Side-chain swaps in a minibinder against phosphoribosylglycinamide formyltransferase

The starting design is an acidic, largely helical minibinder of 65 residues, and the predictions give it no settled position on its target. That target is phosphoribosylglycinamide formyltransferase from Bacillales, possibly just one domain of the protein. All structures and changes in binding described here are computed, and none has been measured in a laboratory.

Target sequence: MENMFENDSDVILEKLRAICLALPEAVELIDGFGHNTFKVNGKSFVISGESDKGFRLSFKSDRKTQEFLLHNDYFFRTPYIGQHGWVSIQNPAGEQWDELTGLIQEAYLRAAPKRLVKQWMESREKE

Starting binder sequence: NPEEFSEEELQELLERLREMSPEFYDEEDLIAHAGEYGDYSAAVIDAAVEQLRATGELEEILAAN

Predicted structure:
């Protein structure tokens, strides 16, 4: 097989990194369970990694938004932490990335301190 | 059975959580890391958090901002 982007998980992770690490003060950390986690001010807003069904991406939402998203067959409640508004998707496809970008940005805003939320909102108004 | 766990499973989770300190911002963040991939049931996670609280370790593991 070919080299650089042959693994679907590697491609998904690179797209995820591009979205998460563009956000102010967001960092990636490999946690003690082997997850690729993305944090702001010490709080996780995305947790991702390999699962037995492929690459799983989980993002923090709220209970109202979660209920709406679950009308889509490709979203599911994250096991256990779904009770805290987390949502998961398995092996996201190319057409889903526009939707996921917005959802990940919302996850960041839920985790970020007020200073960074204000900064982000002001930068979006200038675009 | 997600309602059951062994003492060995609990001690393994406790060891991992102690090794990850101070990666956790608060209790919800700790739970998110432990529960994400179904490696640990809600029951064993709850038991681990209760033990860390009882021994006074929980606040040492959680970072304050």
């Amino acid at each position: 097989m070919e080299n650089m982007f042959e693994n679907d998980s590697d491609v998904i992770l690179e797209k995820l990194r591009a979205i998460c690490l563009a956000l102010p003060e967001a960092v990636e950390l490999i946690d003690g369970f082997g997850h690729n986690t993305f944090k702001v001010n010490g709080k996780s807003f995305v947790i991702s990694g390999e699962s037995d069904k492929g690459f799983r991406l989980s993002f923090k939402s709220d209970r109202k938004t979660q209920e709406f998203l679950l009308h889509n067959d490709y979203f599911f409640r994250t096991p256990y932490i779904g009770q805290h508004g987390w949502v998961s998707i398995q092996n996201p496809a190319g057409e889903q990335w526009d939707e996921l970008t917005g959802l990940i940005q919302e996850a960041y805003l839920r985790a970020a301190p007020k200073r960074l939320v204000k900064q982000w909102m002001e930068s979006r108004e200038k675009e | 059975n997600p309602e059951e766990f062994s003492e060995e499973e609990l001690q393994e989770l406790l060891e991992r959580l102690r090794e990850m300190s101070p990666e956790f911002y608060d209790e919800e963040d700790l739970i998110a890391h432990a529960g994400e991939y179904g490696d640990y049931s809600a029951a064993v996670i709850d038991a681990a958090v209760e033990q860390l609280r009882a021994t006074g370790e929980l606040e040492e593991i959680l970072a304050a901002n």

Each mutant is made from the best design so far, called the parent, and is compared with it. Every swap is in the binder.

1. If you make Asp26Leu in this binder, predicted binding goes down. The swap trades a loop carboxylate for a hydrophobic side chain. Neither version docks reliably, so no contact can account for the loss, and the starting design remains the parent.

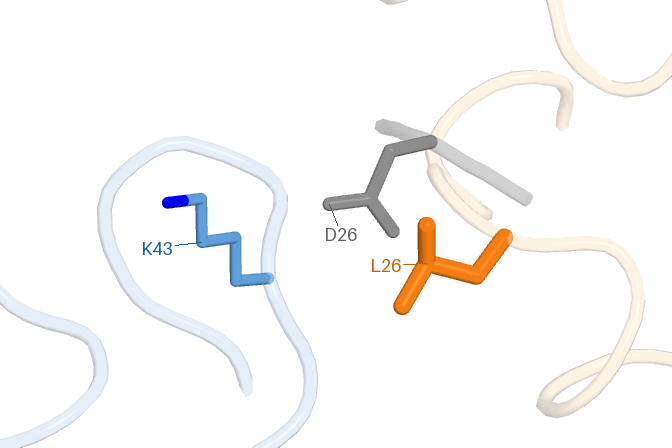
Asp26Leu near target Lys43, with the old side chain in gray, the new one in orange and the target in blue. The close-ups each come from a single predicted structure, whose polar contacts are dashed; only those that persist from model to model count as bonds in the text.

2. Once Asp29Tyr is made, the modelled interaction with the target is undermined. A bulky aromatic ring replaces a short acid in helix 2, but the binder's placement is uncertain before and after, leaving the cause open. Asp29 stays.

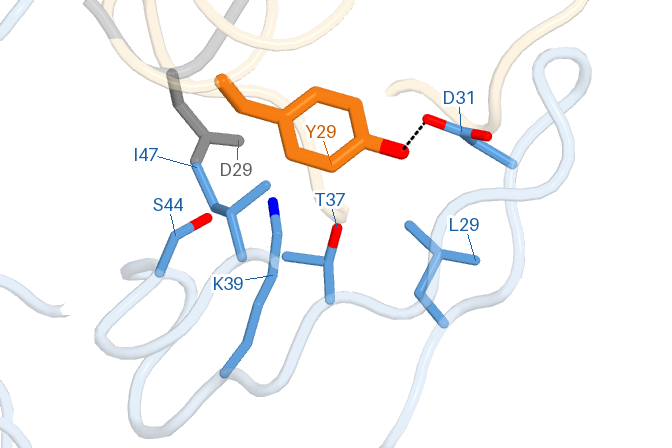
Asp29Tyr among target Asp31, Thr37, Lys39 and Ser44, with the old binder laid onto the new pose.

3. The binder bearing Ala32Glu is predicted to stick about as well as the parent. Extra length and charge at this point in helix 2 bring no definite binding mode, and the swap is dropped.

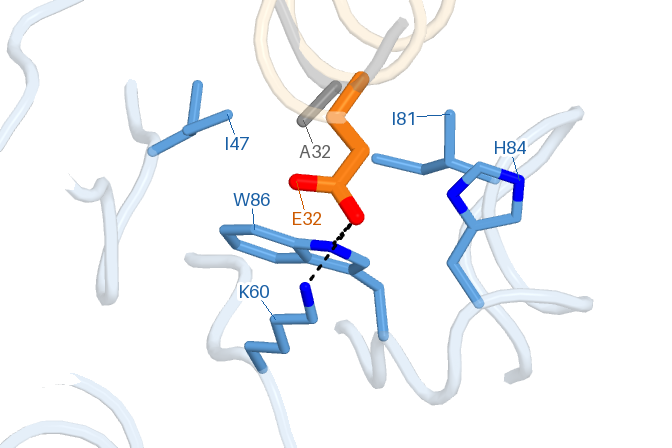
Ala32Glu with target Ile47, Lys60, Ile81, His84 and Trp86.

4. If you make Glu36Ala + Tyr37Pro, computed binding falls. The loop after helix 2 loses an acid and a ring, and proline restricts its backbone. With no trustworthy pose and both swaps made together, neither can be singled out, and the pair is set aside.

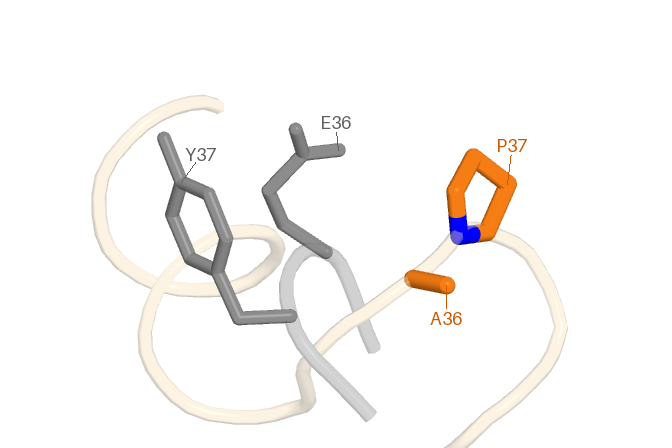
Glu36Ala + Tyr37Pro, with the old binder laid onto the new pose and no target residue close enough to draw.

5. Once Ala42Tyr is made, the predicted interaction is much as in the parent. A large ring on helix 3 still leaves the binder without a clear site, so alanine is retained.

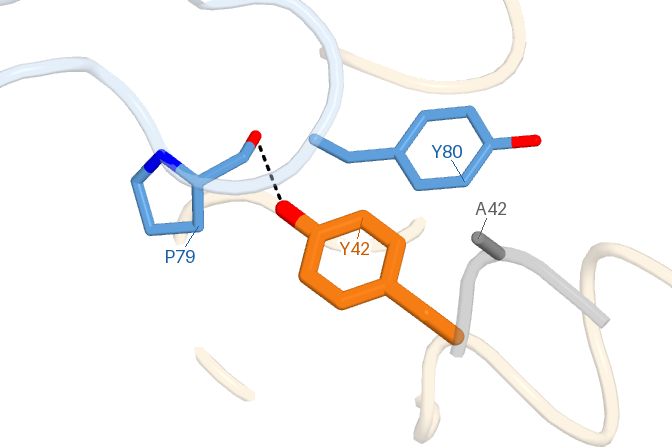
Ala42Tyr beside target Pro79 and Tyr80.

6. The binder bearing Ile31Leu + Tyr37Met + Asp39Met is expected to stick better than the parent, and a well-defined complex now emerges. In helix 2, Leu31 rests against target Tyr80. In the following loop, Met37 lies across the target's strand residues His35, Ile47, Ser48, Gly49 and Arg56, while Met39 meets target Phe33. Flexible, nonpolar methionines plausibly mould to these surfaces, although the gain belongs to the swaps as a group. All three pass into the new parent.

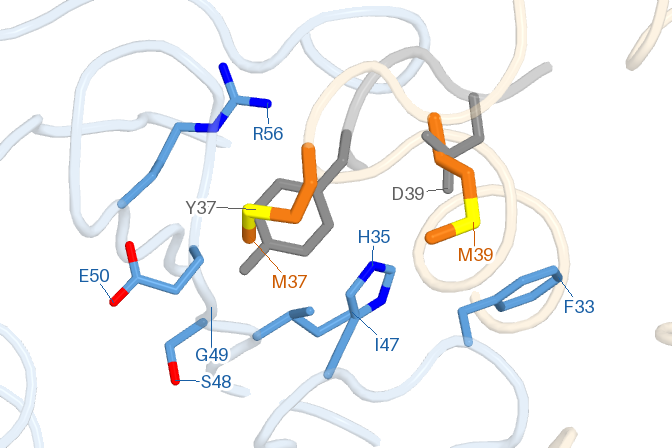
Tyr37Met + Asp39Met with target Phe33, His35, Ile47 to Glu50 and Arg56.

7. If you make Tyr25Ala, predicted binding goes down. This loop position touches target Gly42 and Lys43 with either side chain, though alanine offers less surface. Elsewhere, binder Ala34 leaves target Phe33 and binder Glu36 reaches target His35. These shifts give no clear cause for the decline, and Tyr25 is kept.

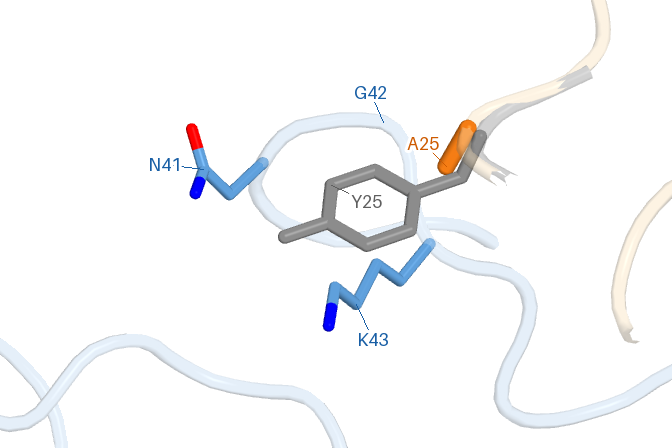
Tyr25Ala beside target Asn41, Gly42 and Lys43.

8. Once Glu36Gln + Ile45Ser is made, the modelled interaction is severely undermined, and the binder loses its defined position. In the parent, loop residue Glu36 touches target Ile47 and hydrogen-bonds to target Ser58, while Ile45 of helix 3 leans on target Tyr80. A small polar serine would cover that ring poorly, but the loss of the acid may also matter. Neither swap is kept.

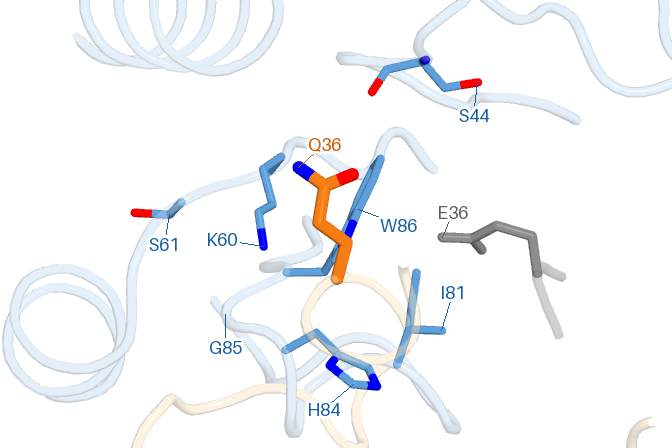
Glu36Gln with target Lys60, Ile81, His84 and Trp86, the mutant laid onto the parent's pose.

9. The binder bearing Met37Asn is predicted to hold the target better than the parent. Methionine's broad contact gives way to a focused one, with asparagine touching and hydrogen-bonding to target His35. Binder Glu36 also gains a hydrogen bond to that histidine and settles against target Ser58 and Thr78. This polar network appears to outweigh the parting of binder Glu28 from target His84 and Trp86, and of binder Met39 from target Phe33. Asn37 is carried forward.

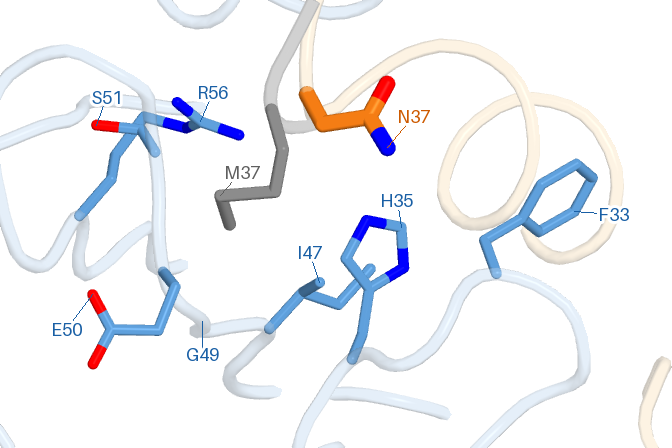
Met37Asn with target Phe33, His35, Ile47, Glu50 and Arg56.

10. If you make Tyr25Ala in this new parent, computed binding stays about level. Alanine again touches target Gly42 and Lys43. This time binder Asp26 forms a salt bridge with that lysine, perhaps offsetting the loss of binder Ala32's contact with target Trp86 and binder Glu36's hydrogen bond to target His35. The cost of a swap can thus depend on its background. The parent keeps its tyrosine.

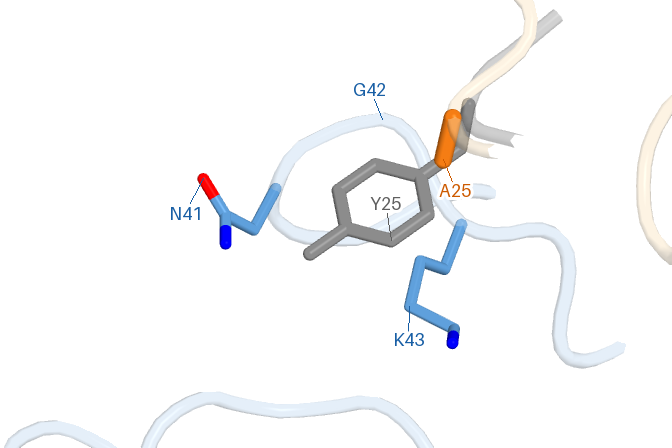
Tyr25Ala next to target residues Asn41 to Lys43.

11. Once Asp29Glu is made, the predicted interaction is greatly weakened. From helix 2, aspartate forms a salt bridge with target Lys39 and hydrogen-bonds to the side chain and backbone of target Ser44. Glutamate keeps the serine bonds but loses the bridge, lying against target Lys43 and Ser44. Among other shifts, binder His33 loses its hydrogen bond to target Lys39. The charge is unchanged, so the extra methylene probably disturbs a closely spaced network. Asp29 stays.

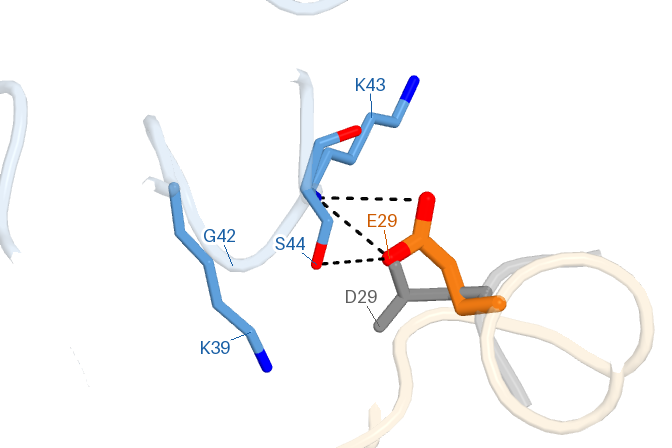
Asp29Glu with target Lys39, Gly42, Lys43 and Ser44.

12. The binder bearing Glu36Ala is modelled as sticking better than the parent. Glutamate has a salt bridge to target Arg56 and hydrogen bonds to target His35 and Ser58. Alanine gives these up, keeps touching target Ile47 and bonds to the arginine through its own backbone. Binder Glu28 regains target His84 and Trp86, and binder Asn37 bonds to the backbone of target Glu50. A small residue may let the binder seat better without the cost of burying a charge. This swap, earlier rejected alongside Tyr37Pro, now joins the parent.

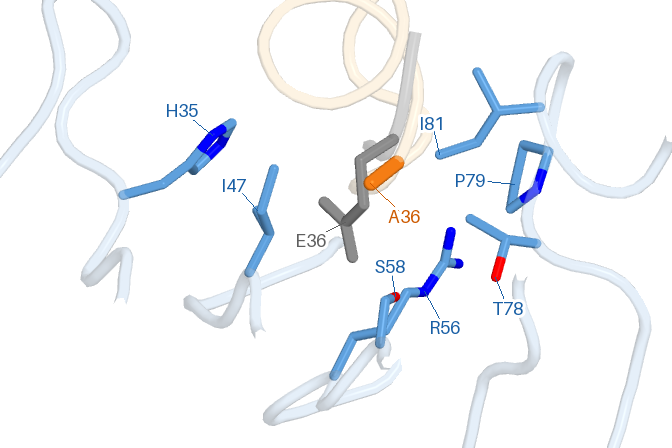
Glu36Ala among target His35, Ile47, Arg56, Ser58 and Thr78.

13. If you make Ala36Leu, predicted binding drops sharply. Leucine retains alanine's contacts and also presses against target His35, Ser48 and Arg56. However, binder Ala32 leaves target Trp86, and binder Asn37 loses its hydrogen bonds to target Glu50 and Arg56. The larger side chain seems to gain its contacts by displacing its neighbours, so Ala36 is retained.

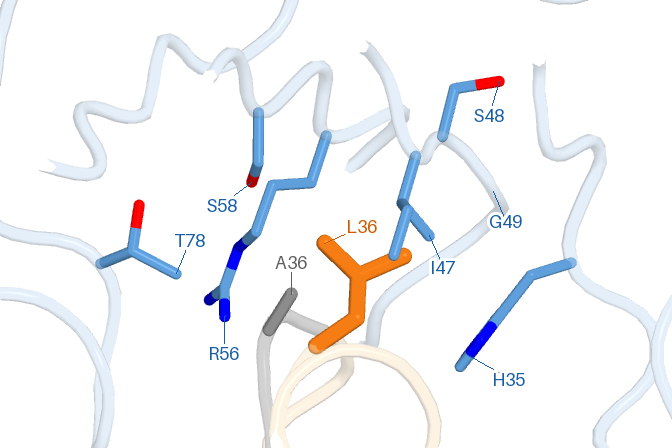
Ala36Leu among target His35, Ile47, Ser48, Arg56 and Ser58.

14. Once His33Ser is made, the computed interaction is badly undermined. This helix 2 histidine hydrogen-bonds to target Asp31, Lys39 and Ser44 and fits against target Asp31, Phe33 and Thr37. Serine keeps only the bond to the aspartate and the contact with the phenylalanine. It is presumably too short to replace an imidazole that can donate, accept and fill space at once. The histidine stays.

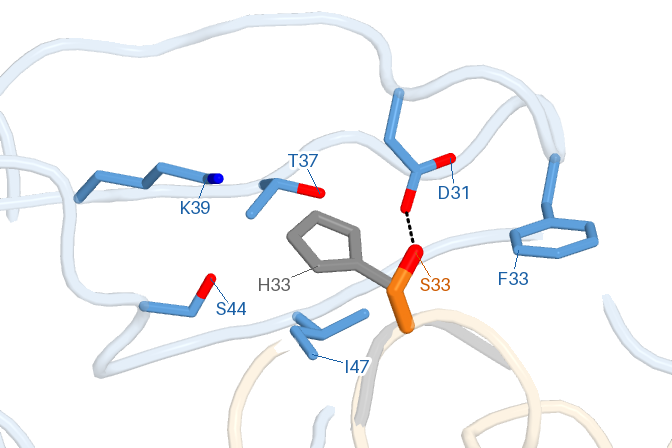
His33Ser with target Asp31, Phe33, Thr37, Lys39 and Ser44.

15. The binder bearing Arg16Lys + Asn37Met is expected to stick better than the parent. In helix 1, lysine preserves arginine's contact with target Phe33 and also reaches target Gly32, bonding to its backbone. Met37 trades asparagine's hydrogen bonds for its former broad footprint on the strands. Binder Glu23 gains a bond to the backbone of target Gly32, the backbone of binder Ala36 bonds to target Ser58, and binder Met39 meets target His35. Methionine may fit better beside Ala36 than beside Glu36, or lysine may supply the gain. Both swaps are carried forward.

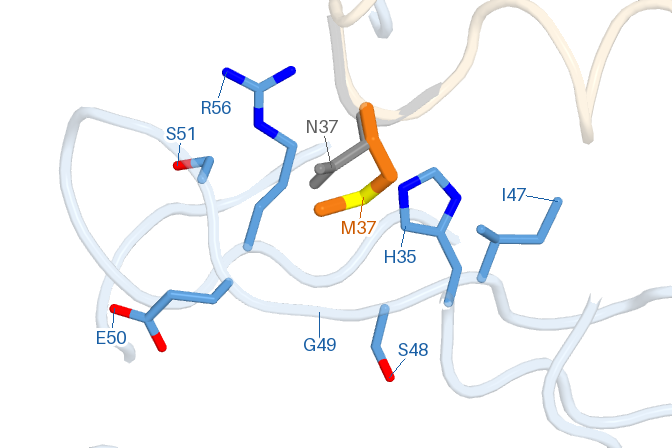
Asn37Met with target His35, Ile47 to Ser51 and Arg56.

16. If you make Glu23Gln + Glu28Tyr + Tyr40Ile, modelled binding falls steeply and no dependable pose remains. In the parent, Glu23 ties helix 1 to target Gly32 and Lys39, Glu28 of helix 2 forms a salt bridge with target Lys60, and loop residue Tyr40 meets target Phe33. The mutant removes both acids and that aromatic pairing, and any of these losses could be responsible. It is discarded.

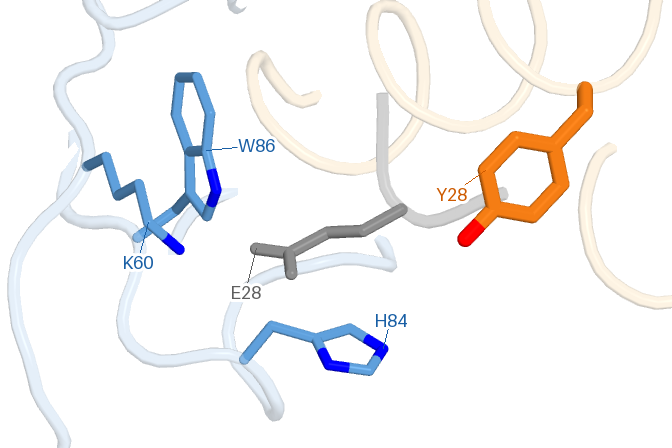
Glu28Tyr with target Lys60, His84 and Trp86, the mutant laid onto the parent's pose.

17. Once Glu3Asn + Gly35Ala is made, the predicted interaction is essentially preserved. Position 3, in the binder's opening loop, makes no lasting contact in either form. At the end of helix 2, Gly35 only grazes target Pro79 and Tyr80, whereas alanine rests on target Tyr80 and Ile81. Binder Lys16 meanwhile loses its packing against target Gly32. With no net benefit, the parent stands.

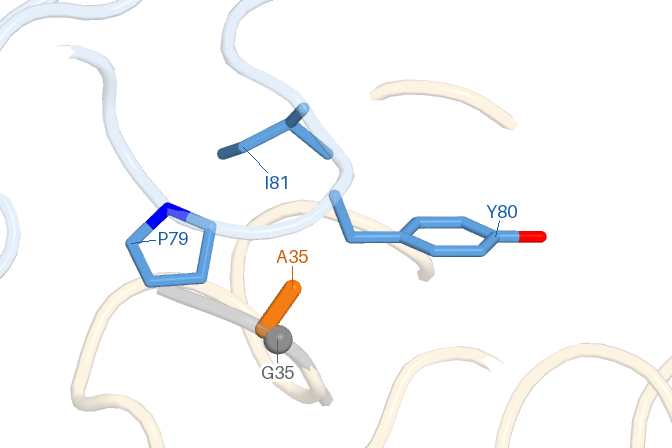
Gly35Ala beside target Pro79, Tyr80 and Ile81.

18. The binder bearing Ala43Pro is predicted to stick about as well as the parent. Neither residue engages the target consistently from this spot in helix 3, which may explain why even proline is tolerated. Binder Glu23 picks up target Leu29, while binder Lys16 eases away from target Gly32. The swap is not adopted.

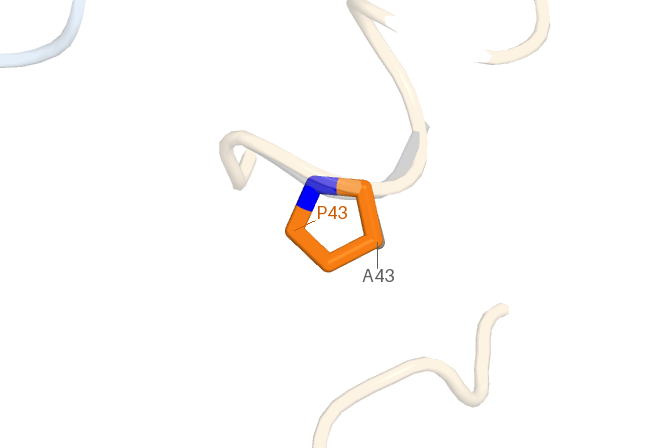
Ala43Pro, with no target residue near enough to draw.

19. If you make Met37Ala, computed binding goes down a long way. Methionine spans target His35, Ile47, Ser48, Gly49 and Arg56, while alanine scarcely reaches the histidine. Binder Met39 also loses that histidine, and binder Lys16 its packing with target Gly32. The likely reason is that alanine offers neither methionine's coverage nor asparagine's hydrogen bonding. Met37 stays.

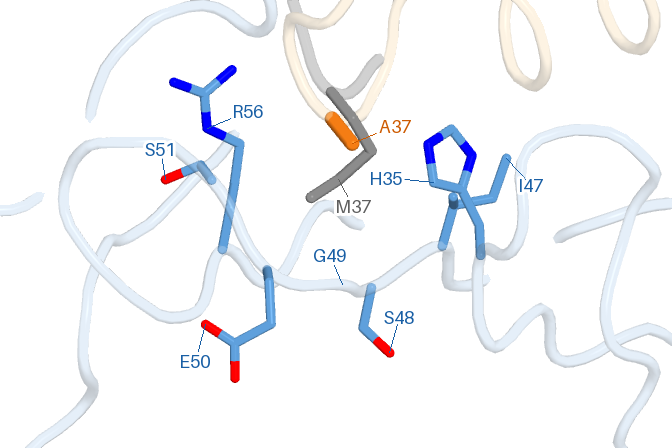
Met37Ala with target His35, Ile47, Ser48, Gly49 and Arg56.

The best design overall is mutant 15, which differs from the start by Arg16Lys + Ile31Leu + Glu36Ala + Tyr37Met + Asp39Met. It is predicted to bind far better than the starting design, through a confidently modelled interface.

Final binder sequence: NPEEFSEEELQELLEKLREMSPEFYDEEDLLAHAGAMGMYSAAVIDAAVEQLRATGELEEILAAN

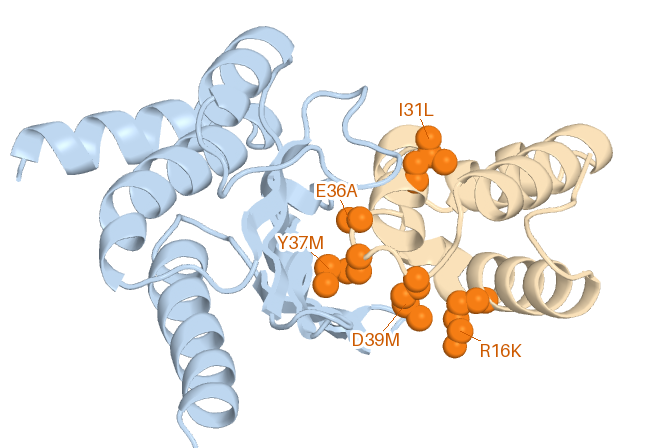
The whole final complex, with the target in pale blue, the binder in pale orange and the side chains that differ from the start as orange spheres.

The predictions favor a binder whose helix 2 presents a precisely spaced polar centre. A short acid at binder position 29 pairs with target Lys39 and Ser44, and a histidine at 33 links the same residues with target Asp31. In the next loop, they favor a small residue at 36, whose backbone can bond to the target's strands, followed by a methionine at 37 that spreads across them. Asparagine is a credible alternative at 37, and is preferred when 36 is glutamate.

Around this centre, the modelled binder covers the target's aromatic loop residues. Binder Leu13, Lys16, Met20, Met39 and Tyr40 gather around target Phe33, while binder Leu31, Ala42, Ile45 and Asp46 surround target Tyr80. Binder Ala32 meets target Trp86, and binder Glu23 and Glu28 add polar links to target Gly32 and Lys60, respectively. Mostly nonpolar cover with polar groups at its edges appears to suit these sites, though the individual contributions are not isolated.

The predictions argue against lengthening the acid at 29, shrinking 33 to serine, placing a bulky residue at 36 or trimming 37 to alanine. They also caution against judging a swap by its own contacts alone, since at position 36 the side chain that touches least fares best.